An antibody Fv against an ABM domain-containing protein

The starting design was an antibody Fv set against a mostly helical face of its target, an ABM domain-containing protein. Every structure and every effect on binding described here came from computation, not experiment.

Target sequence: MAVTVTLAFSIKPERAEEFKSLLRDLLPDTRAYEGCITVDVYQDQDNPSYIYLVEGWQSKAHQQRYQAWRDESGIAETVAPFLAGEPRFNYFDKLEI

Starting design: VH: QVQLQQSGAELVKPGASVKLSCKASGYTFTNYSMNWVRQRPEQGLEWIGWIRPGKGETQYNEKFKGKATLTTDTSSSTAYMQLSRLTSEDSAVYFCARGMTTTLLDYWGQGTLVTVSA VL: DIVMTQSPATLSVTPGDRVSLSCRASQSIHFIVHWYQQKSHESPRLLIKYASLRSSGIPSRFSGSGSGSDFTLSINSVEPEDVGVYYCQNAHDGTATFGAGTKLELK

Here is the predicted structure of the unmutated complex.
Amino acid sequence: MAVTVTLAFSIKPERAEEFKSLLRDLLPDTRAYEGCITVDVYQDQDNPSYIYLVEGWQSKAHQQRYQAWRDESGIAETVAPFLAGEPRFNYFDKLEI
Amino acid sequence: QVQLQQSGAELVKPGASVKLSCKASGYTFTNYSMNWVRQRPEQGLEWIGWIRPGKGETQYNEKFKGKATLTTDTSSSTAYMQLSRLTSEDSAVYFCARGMTTTLLDYWGQGTLVTVSA
Amino acid sequence: DIVMTQSPATLSVTPGDRVSLSCRASQSIHFIVHWYQQKSHESPRLLIKYASLRSSGIPSRFSGSGSGSDFTLSINSVEPEDVGVYYCQNAHDGTATFGAGTKLELK
């Protein structure tokens, strides 16, 4: 069953432009990964250091395999210097309202 | 345990084509790009291009368009590079390298020497 | 097209020296710069990723710094096994451009 995944980043203000460059480098591989449907990236208009990802995956299992792959590759070490706080990660069902 | 095993040295005549191989093991082949890099004698590194196995997306250095063609066989976890219409300027060691991101090259093959000689 | 300029072309050192290798991009590439080491008769190996992060297994004497267009690889105490050529790589736009390399050699 397809799932929506959200990932919220609070970024050190002085590193926000660099973080967007990092995402530009990383996300092509995410979009190409088996089971990835979409990856959309948003920046908060009032707080440019808040970067929000909305991802569509064919299933939770697909995203979990992707996440395991990123964990093995050391992505957390690469991302950590940019963070002002813990990222928030959530799985959602899309409601047809 | 990630290994990239490249095919053996090639001695070819001008005008010929050659197809080099790079067999990957120790990781999921379709999860990473495969890059190719040329190193001519006593010279630096020149990026040729990358391919994403599975979907087959490619990107080439403009200098190598029409010279190099990248393909993969996902069933054998092997990447290939065909070099066409060889000249003495193509004599070099050719490396394959895995991209952790598209062009962040974290594991390299041992290189294949190609010698173009009349 | 982005040009990566490395200097010096050759650096002669004594073991224990602190050295810095320069890499300058012809325009800003933020921090999407990687460094590779190539020892004689070997394949290159990834040394520093994203300007400043050591790759797995790389000794702590290696460090990287810089952003924008100016980047530095530092070795805080050179060892004999560090002899080789060091390449910086622009990876900013999903392609790759290498500098010409800096050869590190012993006096």

Binder residues are marked VH or VL and numbered sequentially along each chain. CDR-H3 lay in the middle, where VH T101 and T102 hydrogen-bonded to the target's D25 and D29, respectively. On one side, VH N31 and Y32 rested against target W69, and VH R52 formed a salt bridge with target D29. On the other, VL F31, Y50 and L53 covered the target's L22, T78 and F82, while VL H30 and I32 met its S21.

The first trial combined VH T102Q/VL S52E. The threonine had made a backbone hydrogen bond with target D29, and the CDR-L2 serine had no steady partner. Predicted affinity increased, and both substitutions were kept. The glutamine hydrogen-bonded to target D29 and reached P28, which VH R52 released, while VH T101 gained a backbone bond to D29. VL E52 made no lasting contact, so the glutamine was the likelier contributor, although neither was tested alone.

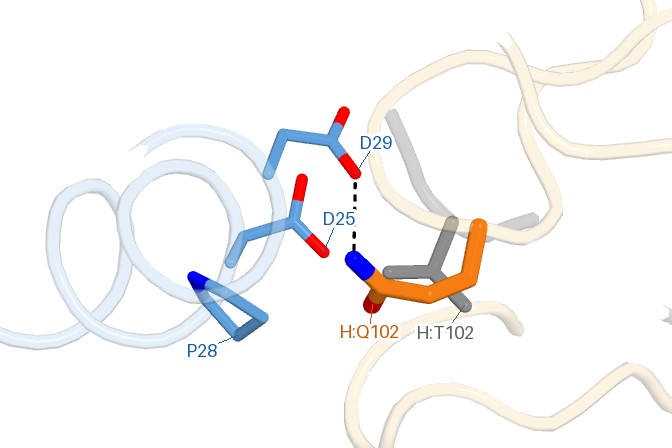
VH T102Q is shown with the old side chain in gray, the new one in orange and target D25, P28 and D29 in blue. These views use one predicted model apiece and draw its polar contacts as dashes; some don't hold up in repeat predictions, and the text doesn't count them.

The second trial, VL I32K, replaced a CDR-L1 isoleucine that now lay against target D25. Predicted binding was far weaker than for the best design so far. The lysine formed a salt bridge with D25 and hydrogen bonds with target S21, but VH T101 and VL Y50 both lost their bonds to D25. The new charge pair probably displaced interactions worth more than itself.

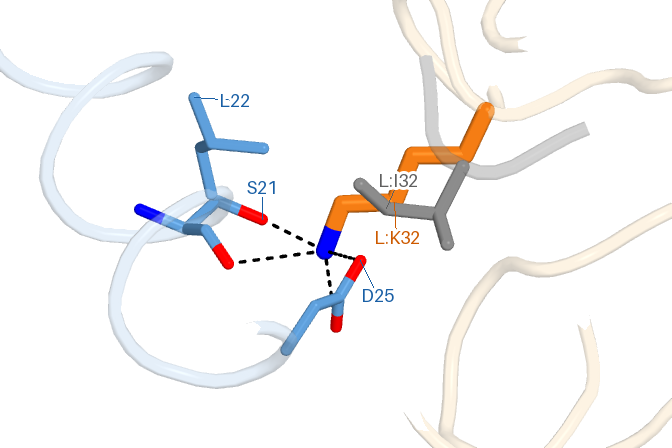
VL I32K is shown with target S21, L22 and D25.

In the third trial, VH T101Y altered a threonine that hydrogen-bonded to target D25 and D29 and touched L26. Predicted affinity decreased sharply. The tyrosine kept the backbone bond to D29 and reached target R70, but gave up the hydrogen bond to D25. Its ring may have been too bulky for this central site.

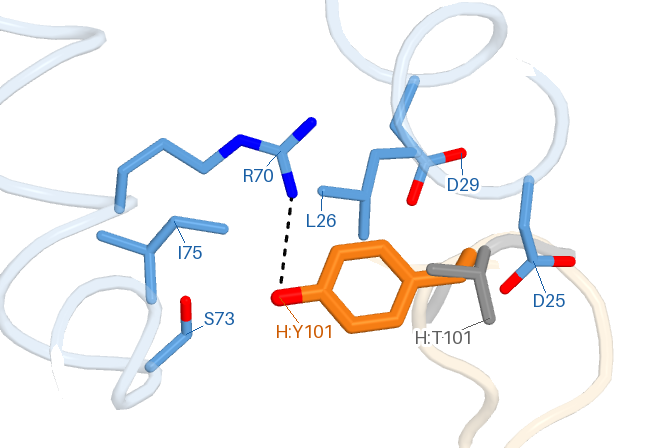
VH T101Y appears among target D25, L26, D29, R70, S73 and I75.

The fourth trial, VH M100L, changed a CDR-H3 methionine resting on target S73. The substitution was predicted to be beneficial and was carried forward. Leucine retained that contact and added target W69, while the framework residue VL K49 gained a salt bridge with target E77. A branched, less flexible side chain plausibly fitted more snugly against the tryptophan.

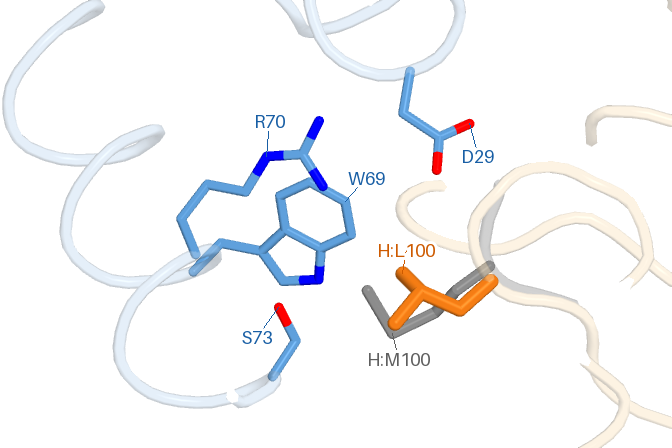
VH M100L is drawn with target D29, W69, R70 and S73.

The fifth trial introduced VH L100T/Q102V, where the leucine had touched target W69 and S73 and the glutamine target P28. Predicted binding became much weaker. The complex could not be modelled reliably, so contacts offered no explanation. Two beta-branched residues might have distorted CDR-H3, but their effects could not be separated.

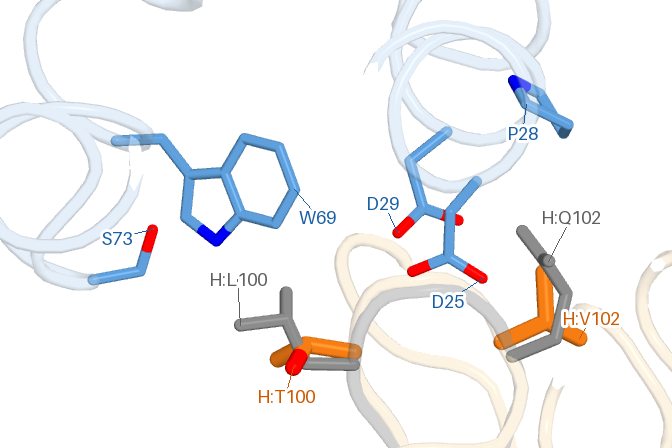
VH L100T/Q102V is shown with target D25, P28, D29, W69 and S73.

The sixth trial, VL L53I, exchanged a CDR-L2 leucine lying on target T78 for its isomer. The change was predicted to be neutral, and leucine stayed. Isoleucine touched target E77 as well as T78, suggesting that either aliphatic shape served about equally well.

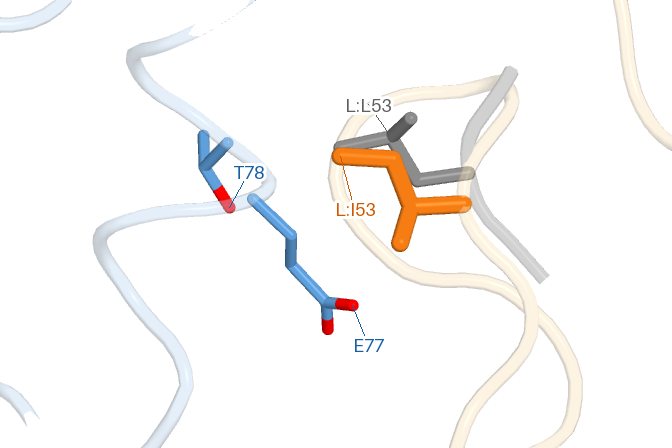
VL L53I appears beside target E77 and T78.

In the seventh trial, VL Y50W replaced the CDR-L2 tyrosine that lay against target L22 and T78 and hydrogen-bonded to D25. There was a large decrease in predicted affinity, and no dependable binding geometry emerged. Tryptophan is larger and lacks the hydroxyl, so it probably could not reproduce the tyrosine's combination of packing and polar bonding.

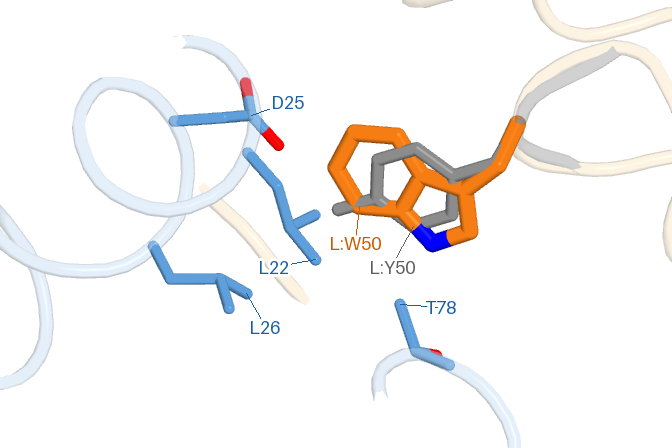
VL Y50W is laid onto the earlier design's pose, with target L22, D25, L26 and T78.

The eighth trial was VL F31P/Y50N, changing the same tyrosine along with the CDR-L1 phenylalanine that covered target E18, L22 and F82. The pair was predicted to be strongly deleterious. The placement of the Fv was again uncertain. Removing both rings around target L22 likely cost hydrophobic packing, though neither substitution could be blamed individually.

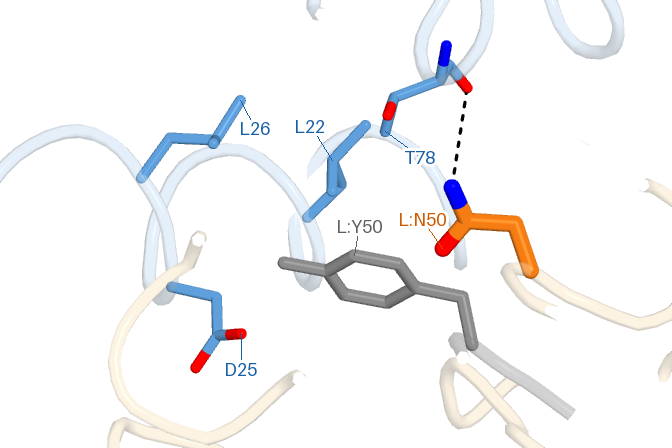
VL Y50N is drawn with target L22, D25, L26 and T78.

The ninth trial, VH R52L, replaced the CDR-H2 arginine that paired with target D29 and touched A32. Predicted binding was far weaker. Leucine found no steady partner, and VH Q102 lost contact with target P28. A new salt bridge between VL E52 and target R15 apparently could not make up for the arginine's charge and reach.

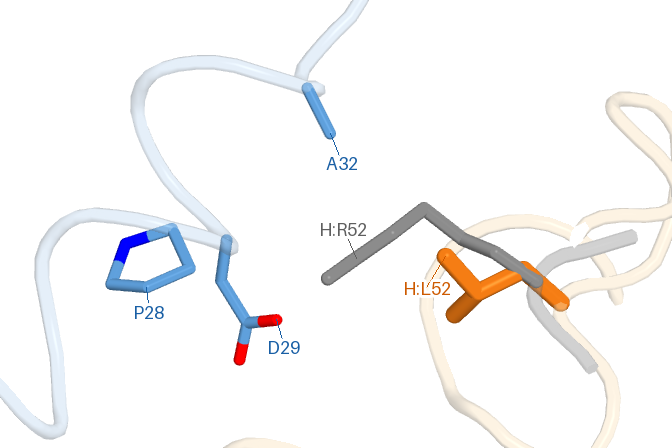
VH R52L is shown with target P28, D29 and A32.

The tenth trial, VH N31M/R52Y, changed that arginine together with the CDR-H1 asparagine lying against target Y33 and W69. Predicted affinity decreased greatly. Methionine kept both aromatic neighbours, and tyrosine offered target D29 a hydrogen bond in place of the salt bridge. Loss of the positive charge would account for both results at VH position 52, although the methionine may also have contributed.

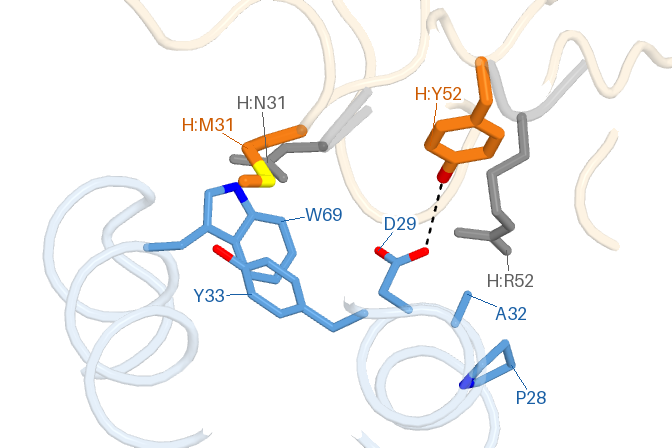
VH N31M/R52Y appears with target P28, D29, A32, Y33 and W69.

In the eleventh trial, VH T101E replaced the threonine that contacted target D25, L26 and D29. Predicted binding was stronger, and this became the best design so far. Glutamate lost the hydrogen bond to D25 but kept the packing and the backbone bond to D29, and it formed a salt bridge with target R70. VH N31 also regained a hydrogen bond to target Y33. Pairing with R70 seemingly outweighed the cost of placing a negative charge near D29.

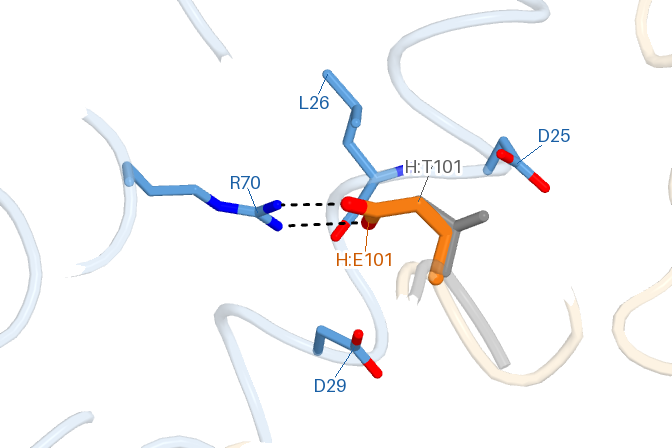
VH T101E is drawn with target D25, L26, D29 and R70.

The twelfth trial, VH E101Y, exchanged the glutamate paired with target R70 for an aromatic residue. It was predicted to be highly deleterious, and glutamate was retained. Tyrosine preserved the packing on target D25 and L26 and the backbone bond to D29, but not the salt bridge. Since it had also fared worse than threonine, poor fit probably added to the loss of charge.

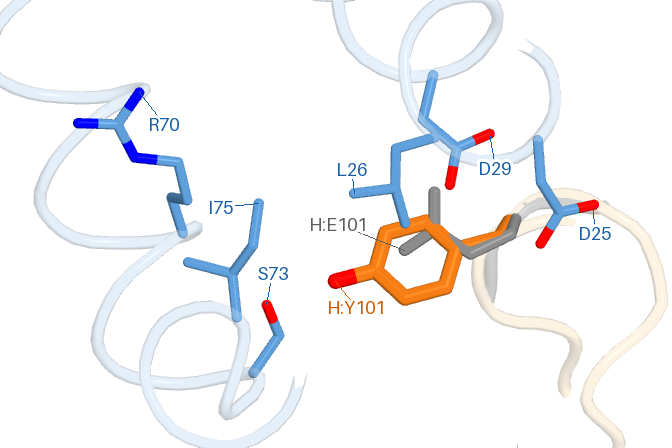
VH E101Y is shown among target D25, L26, D29, R70, S73 and I75.

The thirteenth trial made VL H30S/I32K in CDR-L1, where the histidine had touched target S21 and the isoleucine target D25. Predicted affinity decreased. Serine hydrogen-bonded to target E18, and lysine engaged S21 and D25. VL Y50 again lost its bond to D25, a possible cause, although hydrogen bonds from VH K55 and VL S67 disappeared too.

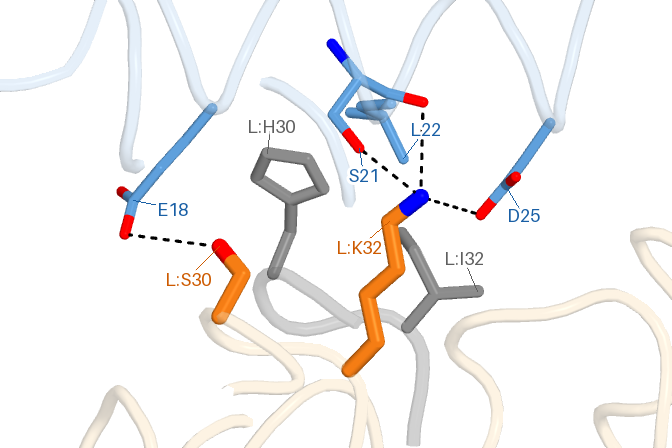
VL H30S/I32K appears with target E18, S21, L22 and D25.

The fourteenth trial applied VL I32K alone, removing the isoleucine beside target D25 in a design that now carried VH L100 and E101. Predicted binding was much weaker. Lysine bonded to target S21 and D25 as before, and VL Y50 lost its hydrogen bond. That loss accompanied every variant with this lysine, which suggested competition for the same carboxylate.

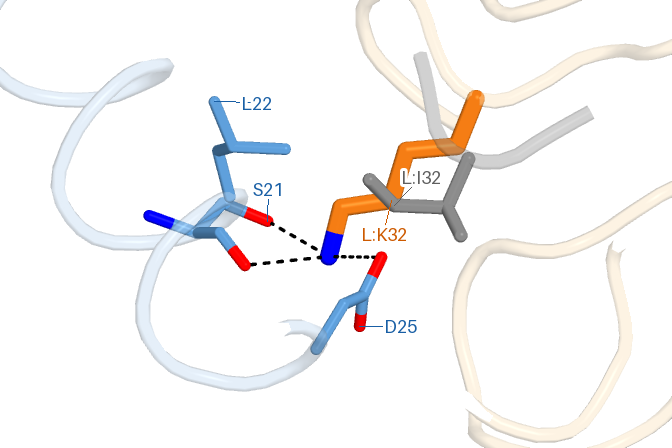
VL I32K is drawn with target S21, L22 and D25.

The fifteenth trial, VL G94E, added a side chain at a CDR-L3 position with no steady target contact. Predicted affinity decreased steeply. The glutamate only grazed target P28, while VH R52 lost its packing against target D29 and A32. The new charge may have diverted that arginine, or the loop may have needed glycine's flexibility.

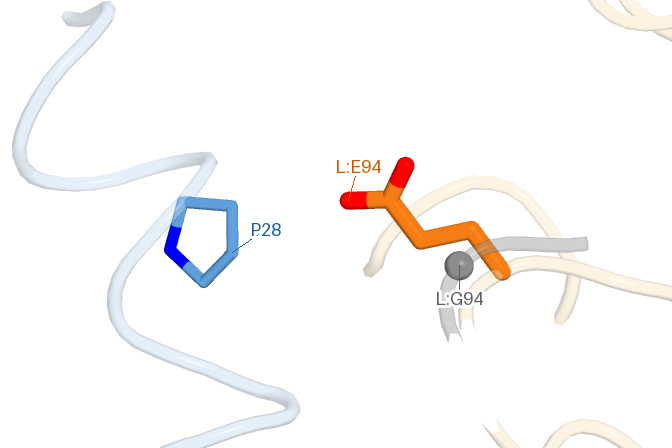
VL G94E is shown beside target P28.

The sixteenth trial combined VH Y32K/VL L53F. The CDR-H1 tyrosine had both leaned on and hydrogen-bonded to target W69, and the leucine had touched target T78. The combination was predicted to be strongly deleterious. Phenylalanine spread over target E77, T78 and P81, but lysine scarcely reached W69, and VL K49 lost its salt bridge to E77. Disruption at either site could have been responsible.

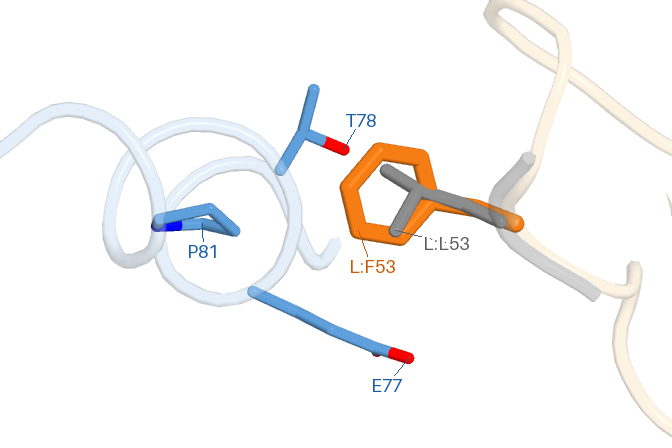
VL L53F appears with target E77, T78 and P81.

The best design overall came from the eleventh trial and carried VH M100L/T101E/T102Q with VL S52E. Its predicted binding was far stronger than that of the starting design, and its interface was modelled with confidence, although neither VH Q102 nor VL E52 held a steady contact in it.

Final design: VH: QVQLQQSGAELVKPGASVKLSCKASGYTFTNYSMNWVRQRPEQGLEWIGWIRPGKGETQYNEKFKGKATLTTDTSSSTAYMQLSRLTSEDSAVYFCARGLEQTLLDYWGQGTLVTVSA VL: DIVMTQSPATLSVTPGDRVSLSCRASQSIHFIVHWYQQKSHESPRLLIKYAELRSSGIPSRFSGSGSGSDFTLSINSVEPEDVGVYYCQNAHDGTATFGAGTKLELK

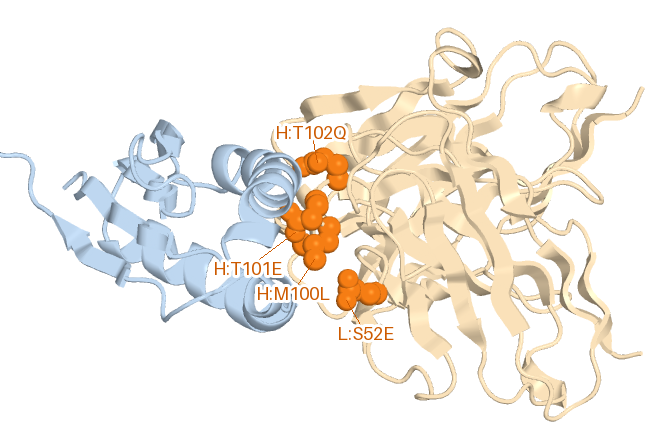
The whole final complex is shown with the target in pale blue, the binder in pale orange and side chains that differ from the start as orange spheres.

Against this target, the predictions favored a binder organized around the target's D25, D29 and R70. That meant an arginine at VH 52 to pair with D29, a glutamate at VH 101 to reach R70, and a tyrosine at VL 50 to bond with D25, with the nonpolar VL I32 alongside. Packing on both flanks completed the interface: VH L100 and Y32 against target W69, VL F31 and Y50 around target L22, and leucine or isoleucine at VL 53 on target T78.

The predictions disfavored tyrosine at VH 101, tryptophan at VL 50, loss of the arginine at VH 52, lysine at VL 32 and glutamate in place of VL G94. A new salt bridge was no guarantee of stronger predicted binding, and its value appeared to depend on which existing interactions it displaced.